Fitting a nanobody to the UPF0102 protein DW741_03925

A leucine on a helix of DW741_03925, a UPF0102 protein from Eubacteriales, marks the spot where the binding loops of our starting nanobody meet. We follow that 116-residue binder as a script changes it, always building on the best design so far, called the parent. Nothing is measured in a lab: both structures and outcomes are computed.

Target sequence: MNTTLAGKRGEALAAEYLRKKGYTLLEAGYRSRYGEIDLIVKKRGIVAMVEVKSRKSDRFAKALEAVDAHKQQRLRLTALQWLGEQEKPPQIRFDVIEVYPGGEIHHLENAFE

Starting nanobody: QVQLVESGGGLVQPRGSLRLSCAASGFTSLFYKVSWYRQAPGKEREMVSTIRMFINRTNYSDSVKGRFTISRDNAKNTVYLHMNSLKPEDTAVYYCNARLLNNSPWGQGTQVTVSS

A model of the two together, with the target as the first chain:
């Protein structure tokens, strides 16, 4: 879970955006010893592991969209823990949601594998 | 891509022991669950044992409980099935199955034959 005020607002906006798009929230701030997944959501049997990024402006967002390889691996390991807790593990994907000042959302599905 | 290779099968007398290995090649650190299955001639494939990697929980079918033990060696990325007190009913091809993020590969199997 992001503990800054801006990060908490970004996660709340991302969760509401996803709800409006038909996703069900399964987890917020799901932790393992490897890291944390900001949001875990489900739609039509597919589960998305969501990283939420709060941006200062559109100009910086163009240069900073990628999740670095080290963070990707920690997200994968944390997702594996979550999957191991499910009786019928679903298909998953990794998404990035960027939240801009004023509440604009950019949702990148399948941002990495 | 991930490939699983079973080994350690063979011919063994009743009450004997074998250790099966399920070794992964390729991209290997992403398993959350590994299972052993077996299929005897004329029968459907059945679950024998499972291990959940991150919570280290094991399960066994009633037919093998107390006789078989599933374990892992993380350094070798290998899961073992320790089979003791073997019976003719344990004769089957043994397969391992691994669960990855979105992929569930199977090995080609290893034959276990328990003869009297």
């Amino acid at each position: 879970m992001n503990t800054t005020l801006a990060g908490k607002r970004g996660e709340a906006l991302a969760a509401e955006y996803l709800r409006k798009k038909g996703y069900t929230l399964l987890e917020a701030g799901y932790r393992s010893r490897y890291g944390e997944i900001d949001l875990i959501v489900k739609k039509r049997g597919i589960v998305a592991m969501v990283e939420v990024k709060s941006r200062k402006s559109d100009r910086f967002a163009k240069a900073l969209e990628a999740v670095d390889a080290h963070k990707q691996q920690r997200l994968r390991l944390t997702a594996l823990q979550w999957l191991g807790e499910q009786e019928k593990p679903p298909q998953i994907r990794f998404d990035v949601i960027e939240v801009y000042p004023g509440g604009e959302i950019h949702h990148l599905e399948n941002a990495f594998e | 891509q991930v490939q699983l290779v079973e080994s350690g099968g063979g011919l063994v007398q009743p009450r004997g022991s074998l250790r099966l290995s399920c070794a992964a090649s390729g991209f290997t650190s992403l398993f959350y669950k590994v299972s052993w299955y077996r299929q005897a001639p004329g029968k459907e494939r059945e679950m024998v044992s499972t291990i959940r990697m991150f919570i280290n929980r094991t399960n066994y079918s009633d037919s093998v409980k107390g006789r078989f033990t599933i374990s892992r060696d993380n350094a070798k990325n290998t899961v073992y099935l320790h089979m003791n007190s073997l019976k003719p009913e344990d004769t089957a091809v043994y397969y391992c199955n691994a669960r990855l993020l979105n992929n569930s590969p199977w090995g080609q199997g290893t034959q276990v034959t328990v003869s009297s």

Numbering runs sequentially along each chain, with no antibody scheme. The target's leucine is Leu80. The binder reaches it with Leu30 and Tyr32 from its first binding loop, CDR1, with Phe54 from CDR2 and with Leu101 from CDR3.

Design 1 changes CDR1, where Leu30 rests on target Leu80 and Tyr32 lies across target Leu80, Leu83, Gly84 and Pro89. Will the target be bound less tightly after L30D and Y32N?

Result: Yes, less tightly, by prediction. The binder has no dependable modelled position. Small polar side chains probably cover this greasy patch poorly, though either change could be responsible.

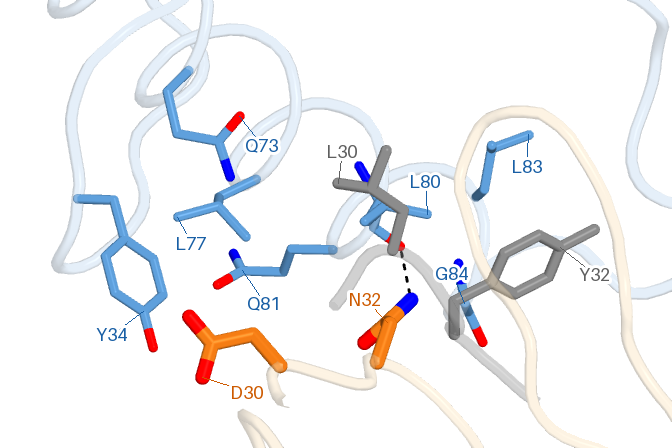
L30D and Y32N near target Leu80, Leu83 and Gly84, with old side chains in gray, new ones in orange and target residues in blue. Each close-up shows one of several predicted models, with close polar atoms joined by dashes; only those that persist from model to model count as bonds in the text.

In design 2, Ser29 of CDR1 starts out grazing target Leu77 and Leu80, while Met53 of CDR2 has no lasting contact. Would you expect S29I with M53I to push affinity up or down?

Result: Down, in the prediction. The binder's placement is uncertain, so contacts cannot explain the loss.

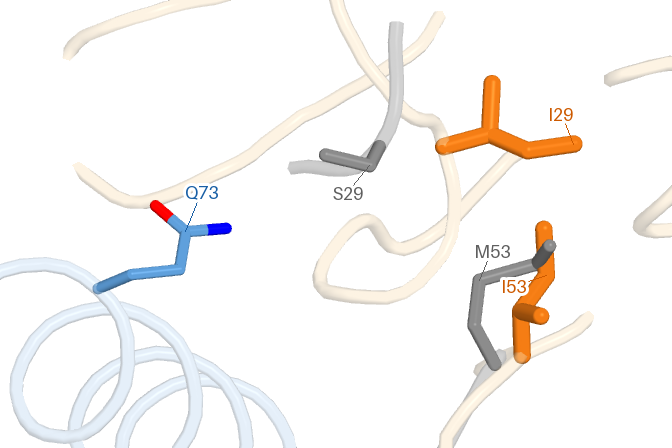
S29I and M53I, overlaid on the parent's pose, with target Gln73.

Design 3 alters binder Tyr32, on the patch around target Leu80, and Ile55 of CDR2, which brushes target Gly84. True or false: Y32I with I55H strengthens binding?

Result: False; predicted binding is essentially unchanged, and the parent stays. Isoleucine may preserve some hydrophobic cover, but without a reliable pose this is weak evidence that it can replace tyrosine.

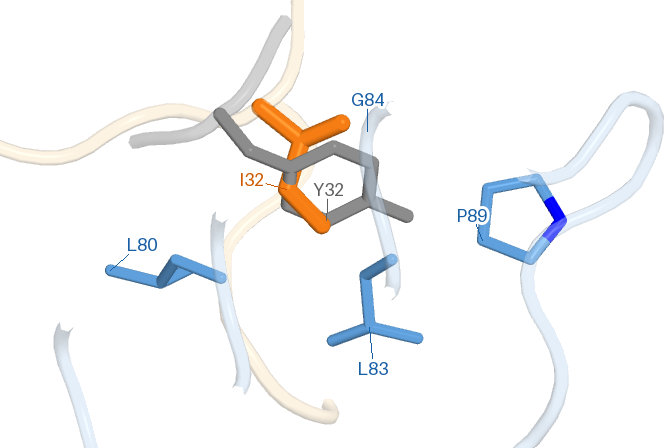
Y32I beside target Leu80, Leu83, Gly84 and Pro89.

Design 4 moves to CDR3, where Asn102 hydrogen-bonds to the backbone of Ile92, on a target strand, and Asn103 makes no consistent contact. Does N102Y with N103S reduce affinity?

Result: No, it raises predicted affinity, and this becomes the parent. Tyr102 lies against target Ile92 and Glu113, Ser103 stays unengaged, and binder Leu101 loses its contact with Ile92. A broad ring may be worth more here than the hydrogen bond, although neither change is tested alone.

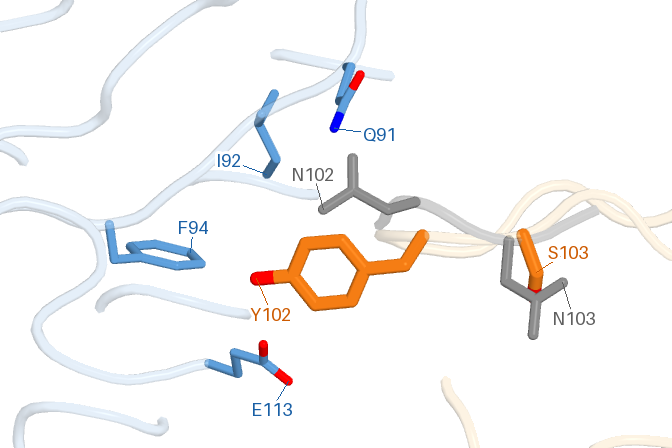
N102Y and N103S with target Ile92, Phe94 and Glu113.

Design 5 concerns Phe54 of CDR2, which nestles among target Tyr34, Leu80 and Gln81. Will the target be held less tightly after F54M?

Result: Yes, predicted binding is far weaker, with no trustworthy pose. Methionine is also hydrophobic, so this spot probably needs the flat, rigid shape of the phenyl ring too.

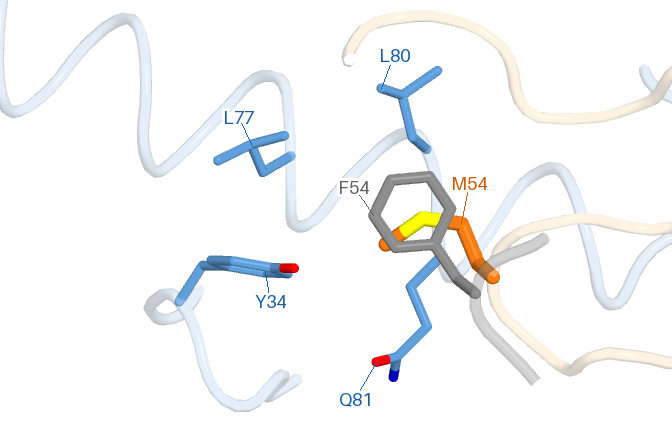
F54M among target Tyr34, Leu77, Leu80 and Gln81.

Design 6 revisits binder Tyr102, which rests on target Ile92 and Glu113. In your view, does Y102H move affinity up or down?

Result: Neither direction, it seems from the prediction, and the parent keeps tyrosine. His102 only skims target Ile92, Phe94 and Glu113. A smaller ring appears to serve, suggesting that close packing here is not essential.

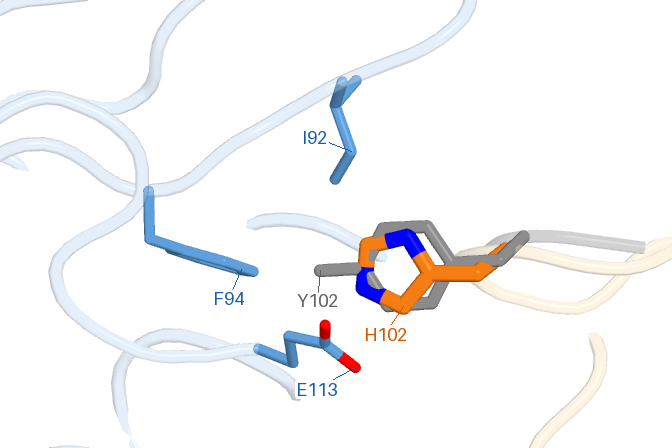
Y102H next to target Ile92, Phe94 and Glu113.

Design 7 replaces Arg52 of CDR2, which forms a salt bridge with Glu87 in a target loop. True or false: R52T strengthens binding?

Result: True, modelled binding improves, and the change is kept. Thr52 gives up the salt bridge and sits against target Gly84. Glycine has no side chain, so a short neighbour can come close to the helix there. That fit may outweigh a charge pair that must compete with water and immobilize a long arginine.

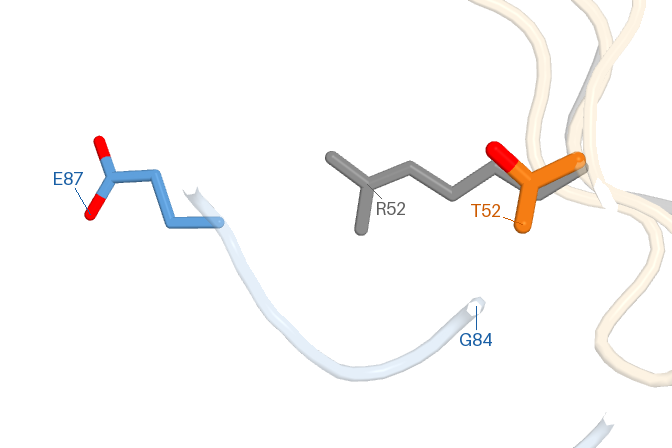
R52T with target Gly84 and Glu87.

Design 8 returns to CDR1, where Leu30 contacts target Leu80 and Lys33 has no regular partner. Does L30S with K33R lower affinity?

Result: No, predicted affinity rises, and both changes carry forward. Ser30 makes only glancing contact with Leu80, while Arg33 hydrogen-bonds to the backbone of target Gly84 and Gln86. Helix ends often leave carbonyl oxygens free, and arginine's forked tip suits them. Those bonds are a plausible source of the gain, but the two changes are not separated.

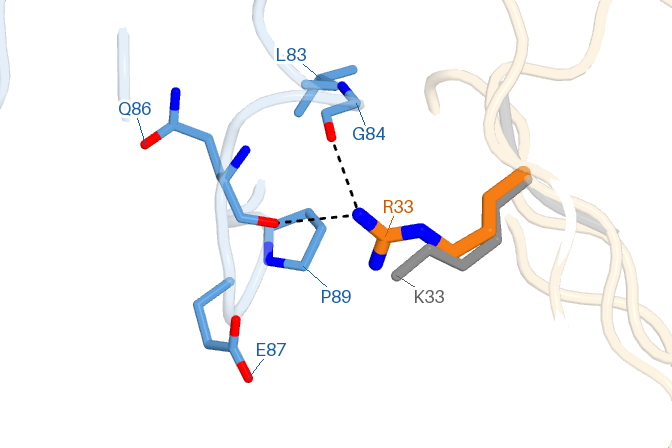
K33R near target Gly84, Gln86, Glu87 and Pro89.

Design 9 changes binder Phe54, now touching target Tyr34, Leu77, Leu80 and Gln81, and binder Tyr102, on target Ile92 and Glu113. Will binding be looser after F54M and Y102S?

Result: Yes, it is predicted to be far looser, and the binder cannot be placed reliably. F54M alone is already costly in design 5, so this says little about serine at 102.

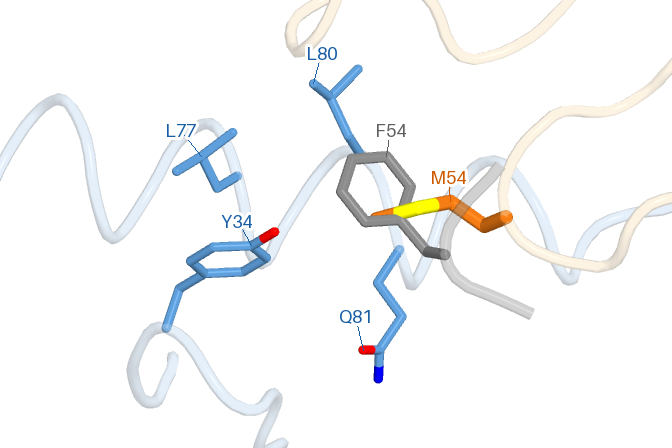
F54M beside target Tyr34, Leu77, Leu80 and Gln81.

Design 10 alters Asn56 of CDR2, which has no stable contact with the target. What is your guess: does N56G send affinity up or down?

Result: Down, and by a large predicted margin. Gly56 is likewise out of contact, but binder Arg33 loses its bond to target Gly84, and binder Tyr102 comes off target Ile92. Glycine's flexibility may loosen CDR2 and shift how the whole nanobody sits.

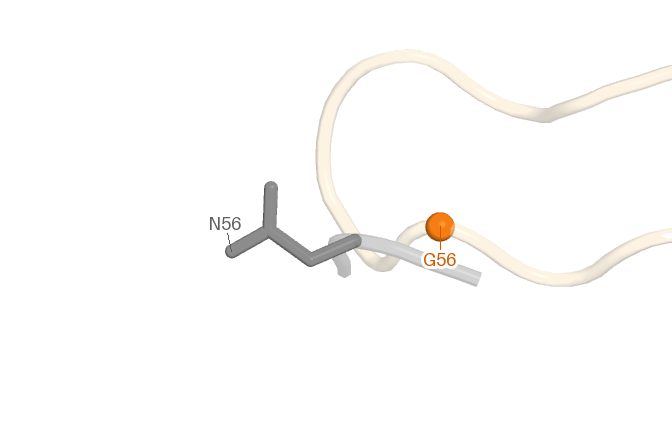
N56G, with no target residue near enough to draw.

Design 11 takes binder Tyr32, still on target Leu80, Leu83, Gly84 and Pro89, together with Leu100 of CDR3, which has no persistent contact. True or false: Y32R with L100N strengthens binding?

Result: False; computed binding gets much weaker, and no clear pose emerges. Burying a charge among leucines is probably costly, and losing Leu100 might also disturb CDR3.

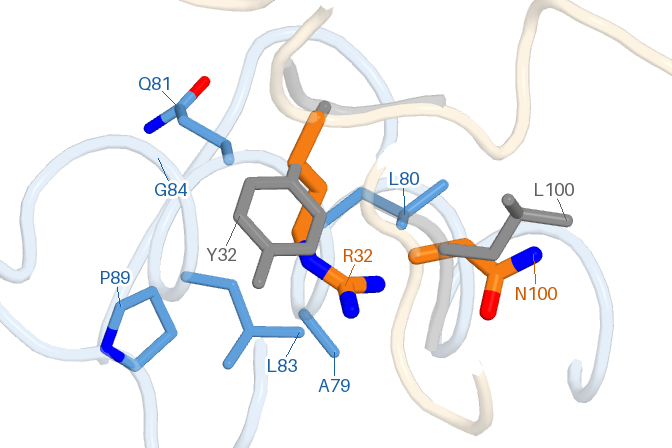
Y32R and L100N, overlaid on the parent's pose, with target Leu80, Leu83, Gly84 and Pro89.

Design 12 pairs binder Tyr32, on that same patch, with Ser30, which lightly touches target Leu80. Does S30N with Y32Q reduce affinity?

Result: Yes, predicted affinity falls steeply, leaving the pose in doubt. Glutamine is neutral, so if position 32 drives these losses, the missing hydrophobic surface is a likelier common cause than charge.

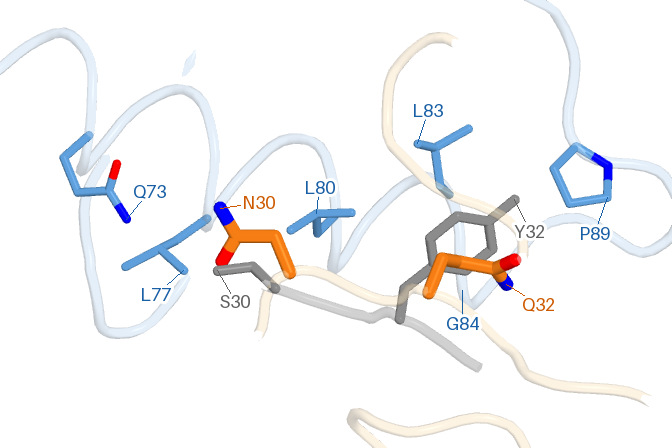
S30N and Y32Q near target Leu77, Leu80, Leu83 and Pro89.

Design 13 replaces binder Arg33, which bonds to the backbone of target Gly84 and Gln86. Will the target be bound less tightly after R33Y?

Result: Yes, far less tightly in the prediction, with no settled placement. Tyrosine's stiff ring and single hydroxyl probably cannot reproduce arginine's spread of hydrogen bonds.

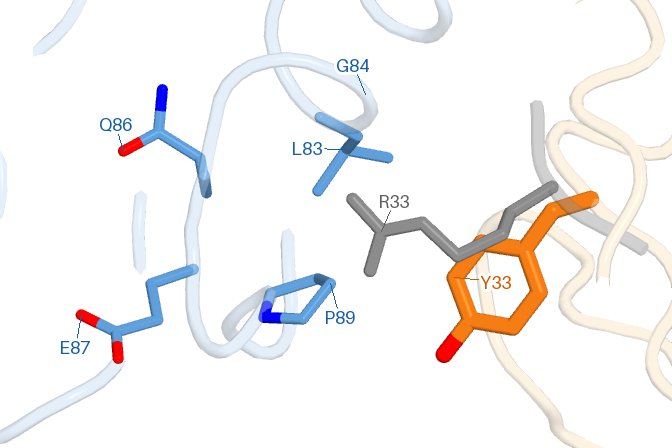
R33Y by target Gly84, Gln86, Glu87 and Pro89.

Design 14 changes only binder Tyr32, which spans target Leu80, Leu83, Gly84 and Pro89. Which way do you think Y32L pushes affinity?

Result: Down, sharply, according to the prediction, and the pose is unreliable. In this parent, hydrophobicity alone seems insufficient, perhaps because leucine lacks the ring's reach. The tie with isoleucine in design 3 comes from a weaker parent and includes a second change, so it is not directly comparable.

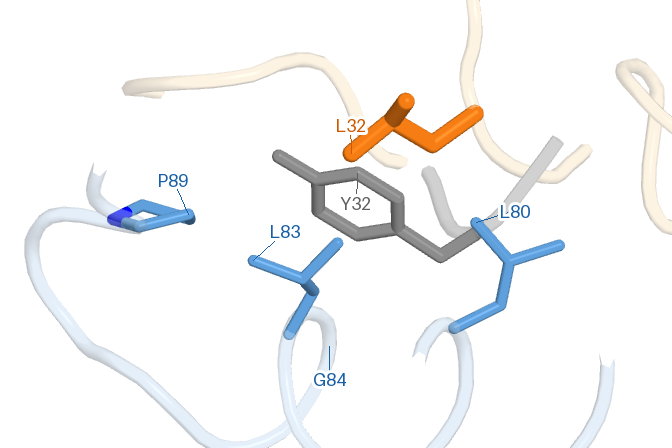
Y32L with target Leu80, Leu83, Gly84 and Pro89.

Design 15 alters binder Arg33, bonded to the target backbone at Gly84 and Gln86, and binder Phe54, set among target Tyr34, Leu77, Leu80 and Gln81. True or false: R33L with F54H strengthens binding?

Result: False; binding is expected to be far weaker, and no credible pose is found. Leucine's side chain cannot hydrogen-bond, and histidine is smaller and more polar than phenylalanine. Either could account for the drop.

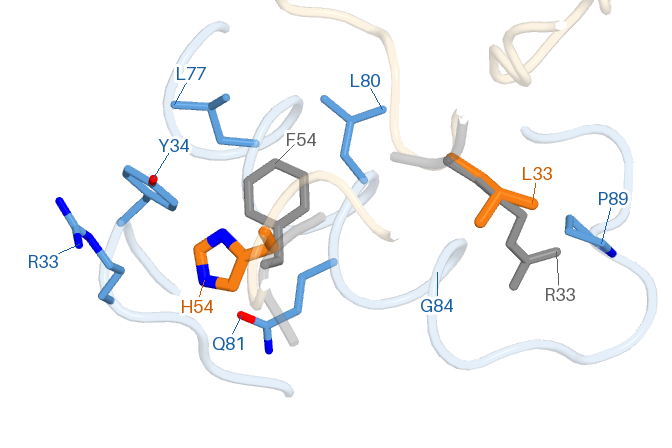
Binder changes R33L and F54H, overlaid on the parent's pose, with target Tyr34, Leu80, Gln81 and Gly84.

Design 16 involves binder Ser30, at the edge of target Leu80, and Tyr32, which covers that leucine and its neighbours. Does S30D with Y32L cut affinity?

Result: Yes, predicted affinity drops heavily, and the binder's position is unclear. Y32L alone brings a large loss too, so we learn only that aspartate at 30 does not rescue it.

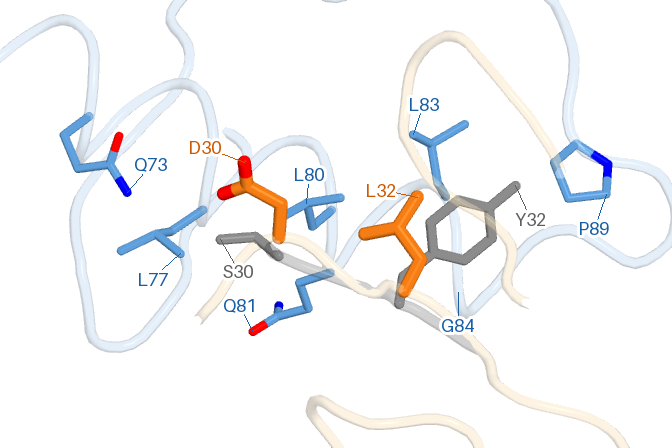
S30D and Y32L, overlaid on the parent's pose, near target Leu77, Leu80, Leu83 and Pro89.

Design 17 changes CDR3, where Arg99 has no sustained contact and Leu101 leans on target Arg76 and Leu80. Will the target be held less tightly after R99Y and L101M?

Result: No, more tightly as modelled, and this becomes the parent. Tyr99 settles on target Pro89, while Met101 keeps Arg76 and Leu80 and also reaches target Ile92 and Phe94. Binder Arg33 adds a hydrogen bond to the backbone of target Glu87 and a contact with Pro89. Aromatic rings pair well with proline, and flexible methionine can extend from helix to strand, so both changes may contribute.

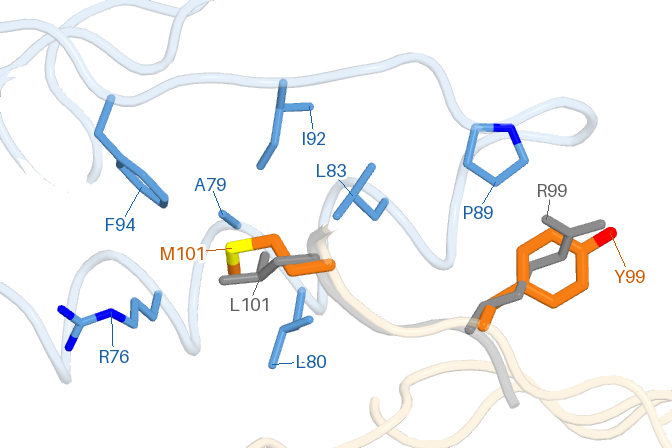
R99Y and L101M with target Arg76, Leu80, Pro89, Ile92 and Phe94.

Design 18 changes binder Ile55, now against target Glu85, and binder Met101, on target Arg76, Leu80, Ile92 and Phe94. Would you say I55S with M101L moves affinity up or down?

Result: Down, by prediction, so the parent stays. Ser55 has no consistent contact, and Leu101 retains Arg76, Leu80 and Ile92 but misses Phe94. Lost packing at either position could explain the decline.

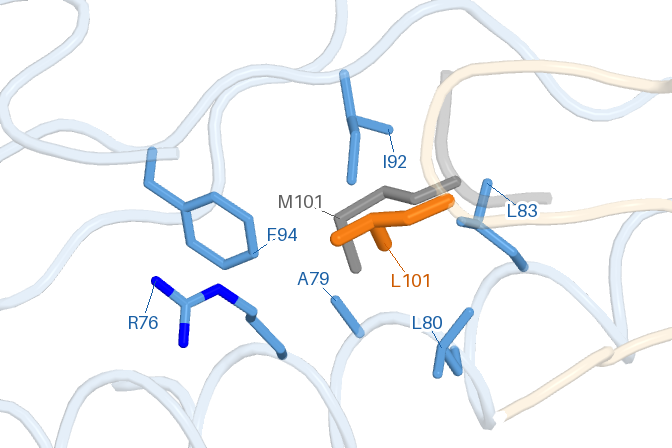
M101L beside target Arg76, Leu80, Ile92 and Phe94.

The best overall is design 17, predicted to bind far better than the start, with a confidently modelled interface. It carries L30S, K33R, R52T, R99Y, L101M, N102Y and N103S.

Final nanobody: QVQLVESGGGLVQPRGSLRLSCAASGFTSSFYRVSWYRQAPGKEREMVSTITMFINRTNYSDSVKGRFTISRDNAKNTVYLHMNSLKPEDTAVYYCNAYLMYSSPWGQGTQVTVSS

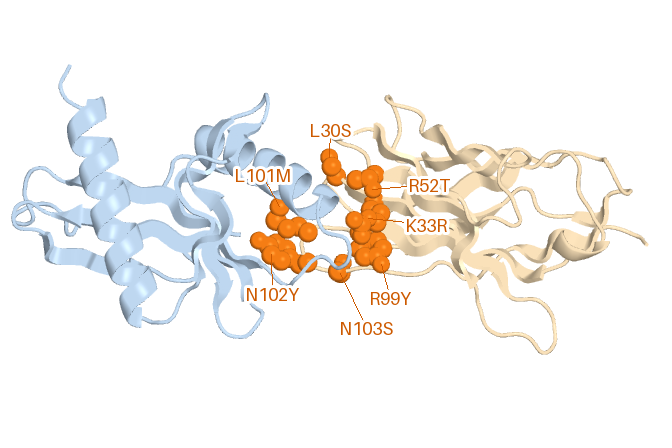
The whole final complex, with the target in pale blue, the binder in pale orange and side chains that differ from the start as orange spheres.

For this target, the predictions favor aromatic cover around Leu80: binder Tyr32 toward target Leu83, Gly84 and Pro89, and binder Phe54 toward target Tyr34, Leu77 and Gln81. Where the helix ends, they favor an arginine at binder position 33 to bond with the target backbone, and a compact threonine at 52 against Gly84.

In CDR3, they favor Tyr99 on target Pro89, a long, flexible Met101 reaching target Phe94, and a ring at 102, where tyrosine and histidine fare alike. These preferences, like that for binder Ile55 against target Glu85, rest largely on paired changes and are less certain.

The predictions argue against trading the rings at binder positions 32 and 54 for polar or merely greasy side chains, and against replacing Arg33 with a residue that cannot match its hydrogen bonds. They also disfavor glycine at 56, a position that seems to matter even without a steady contact of its own.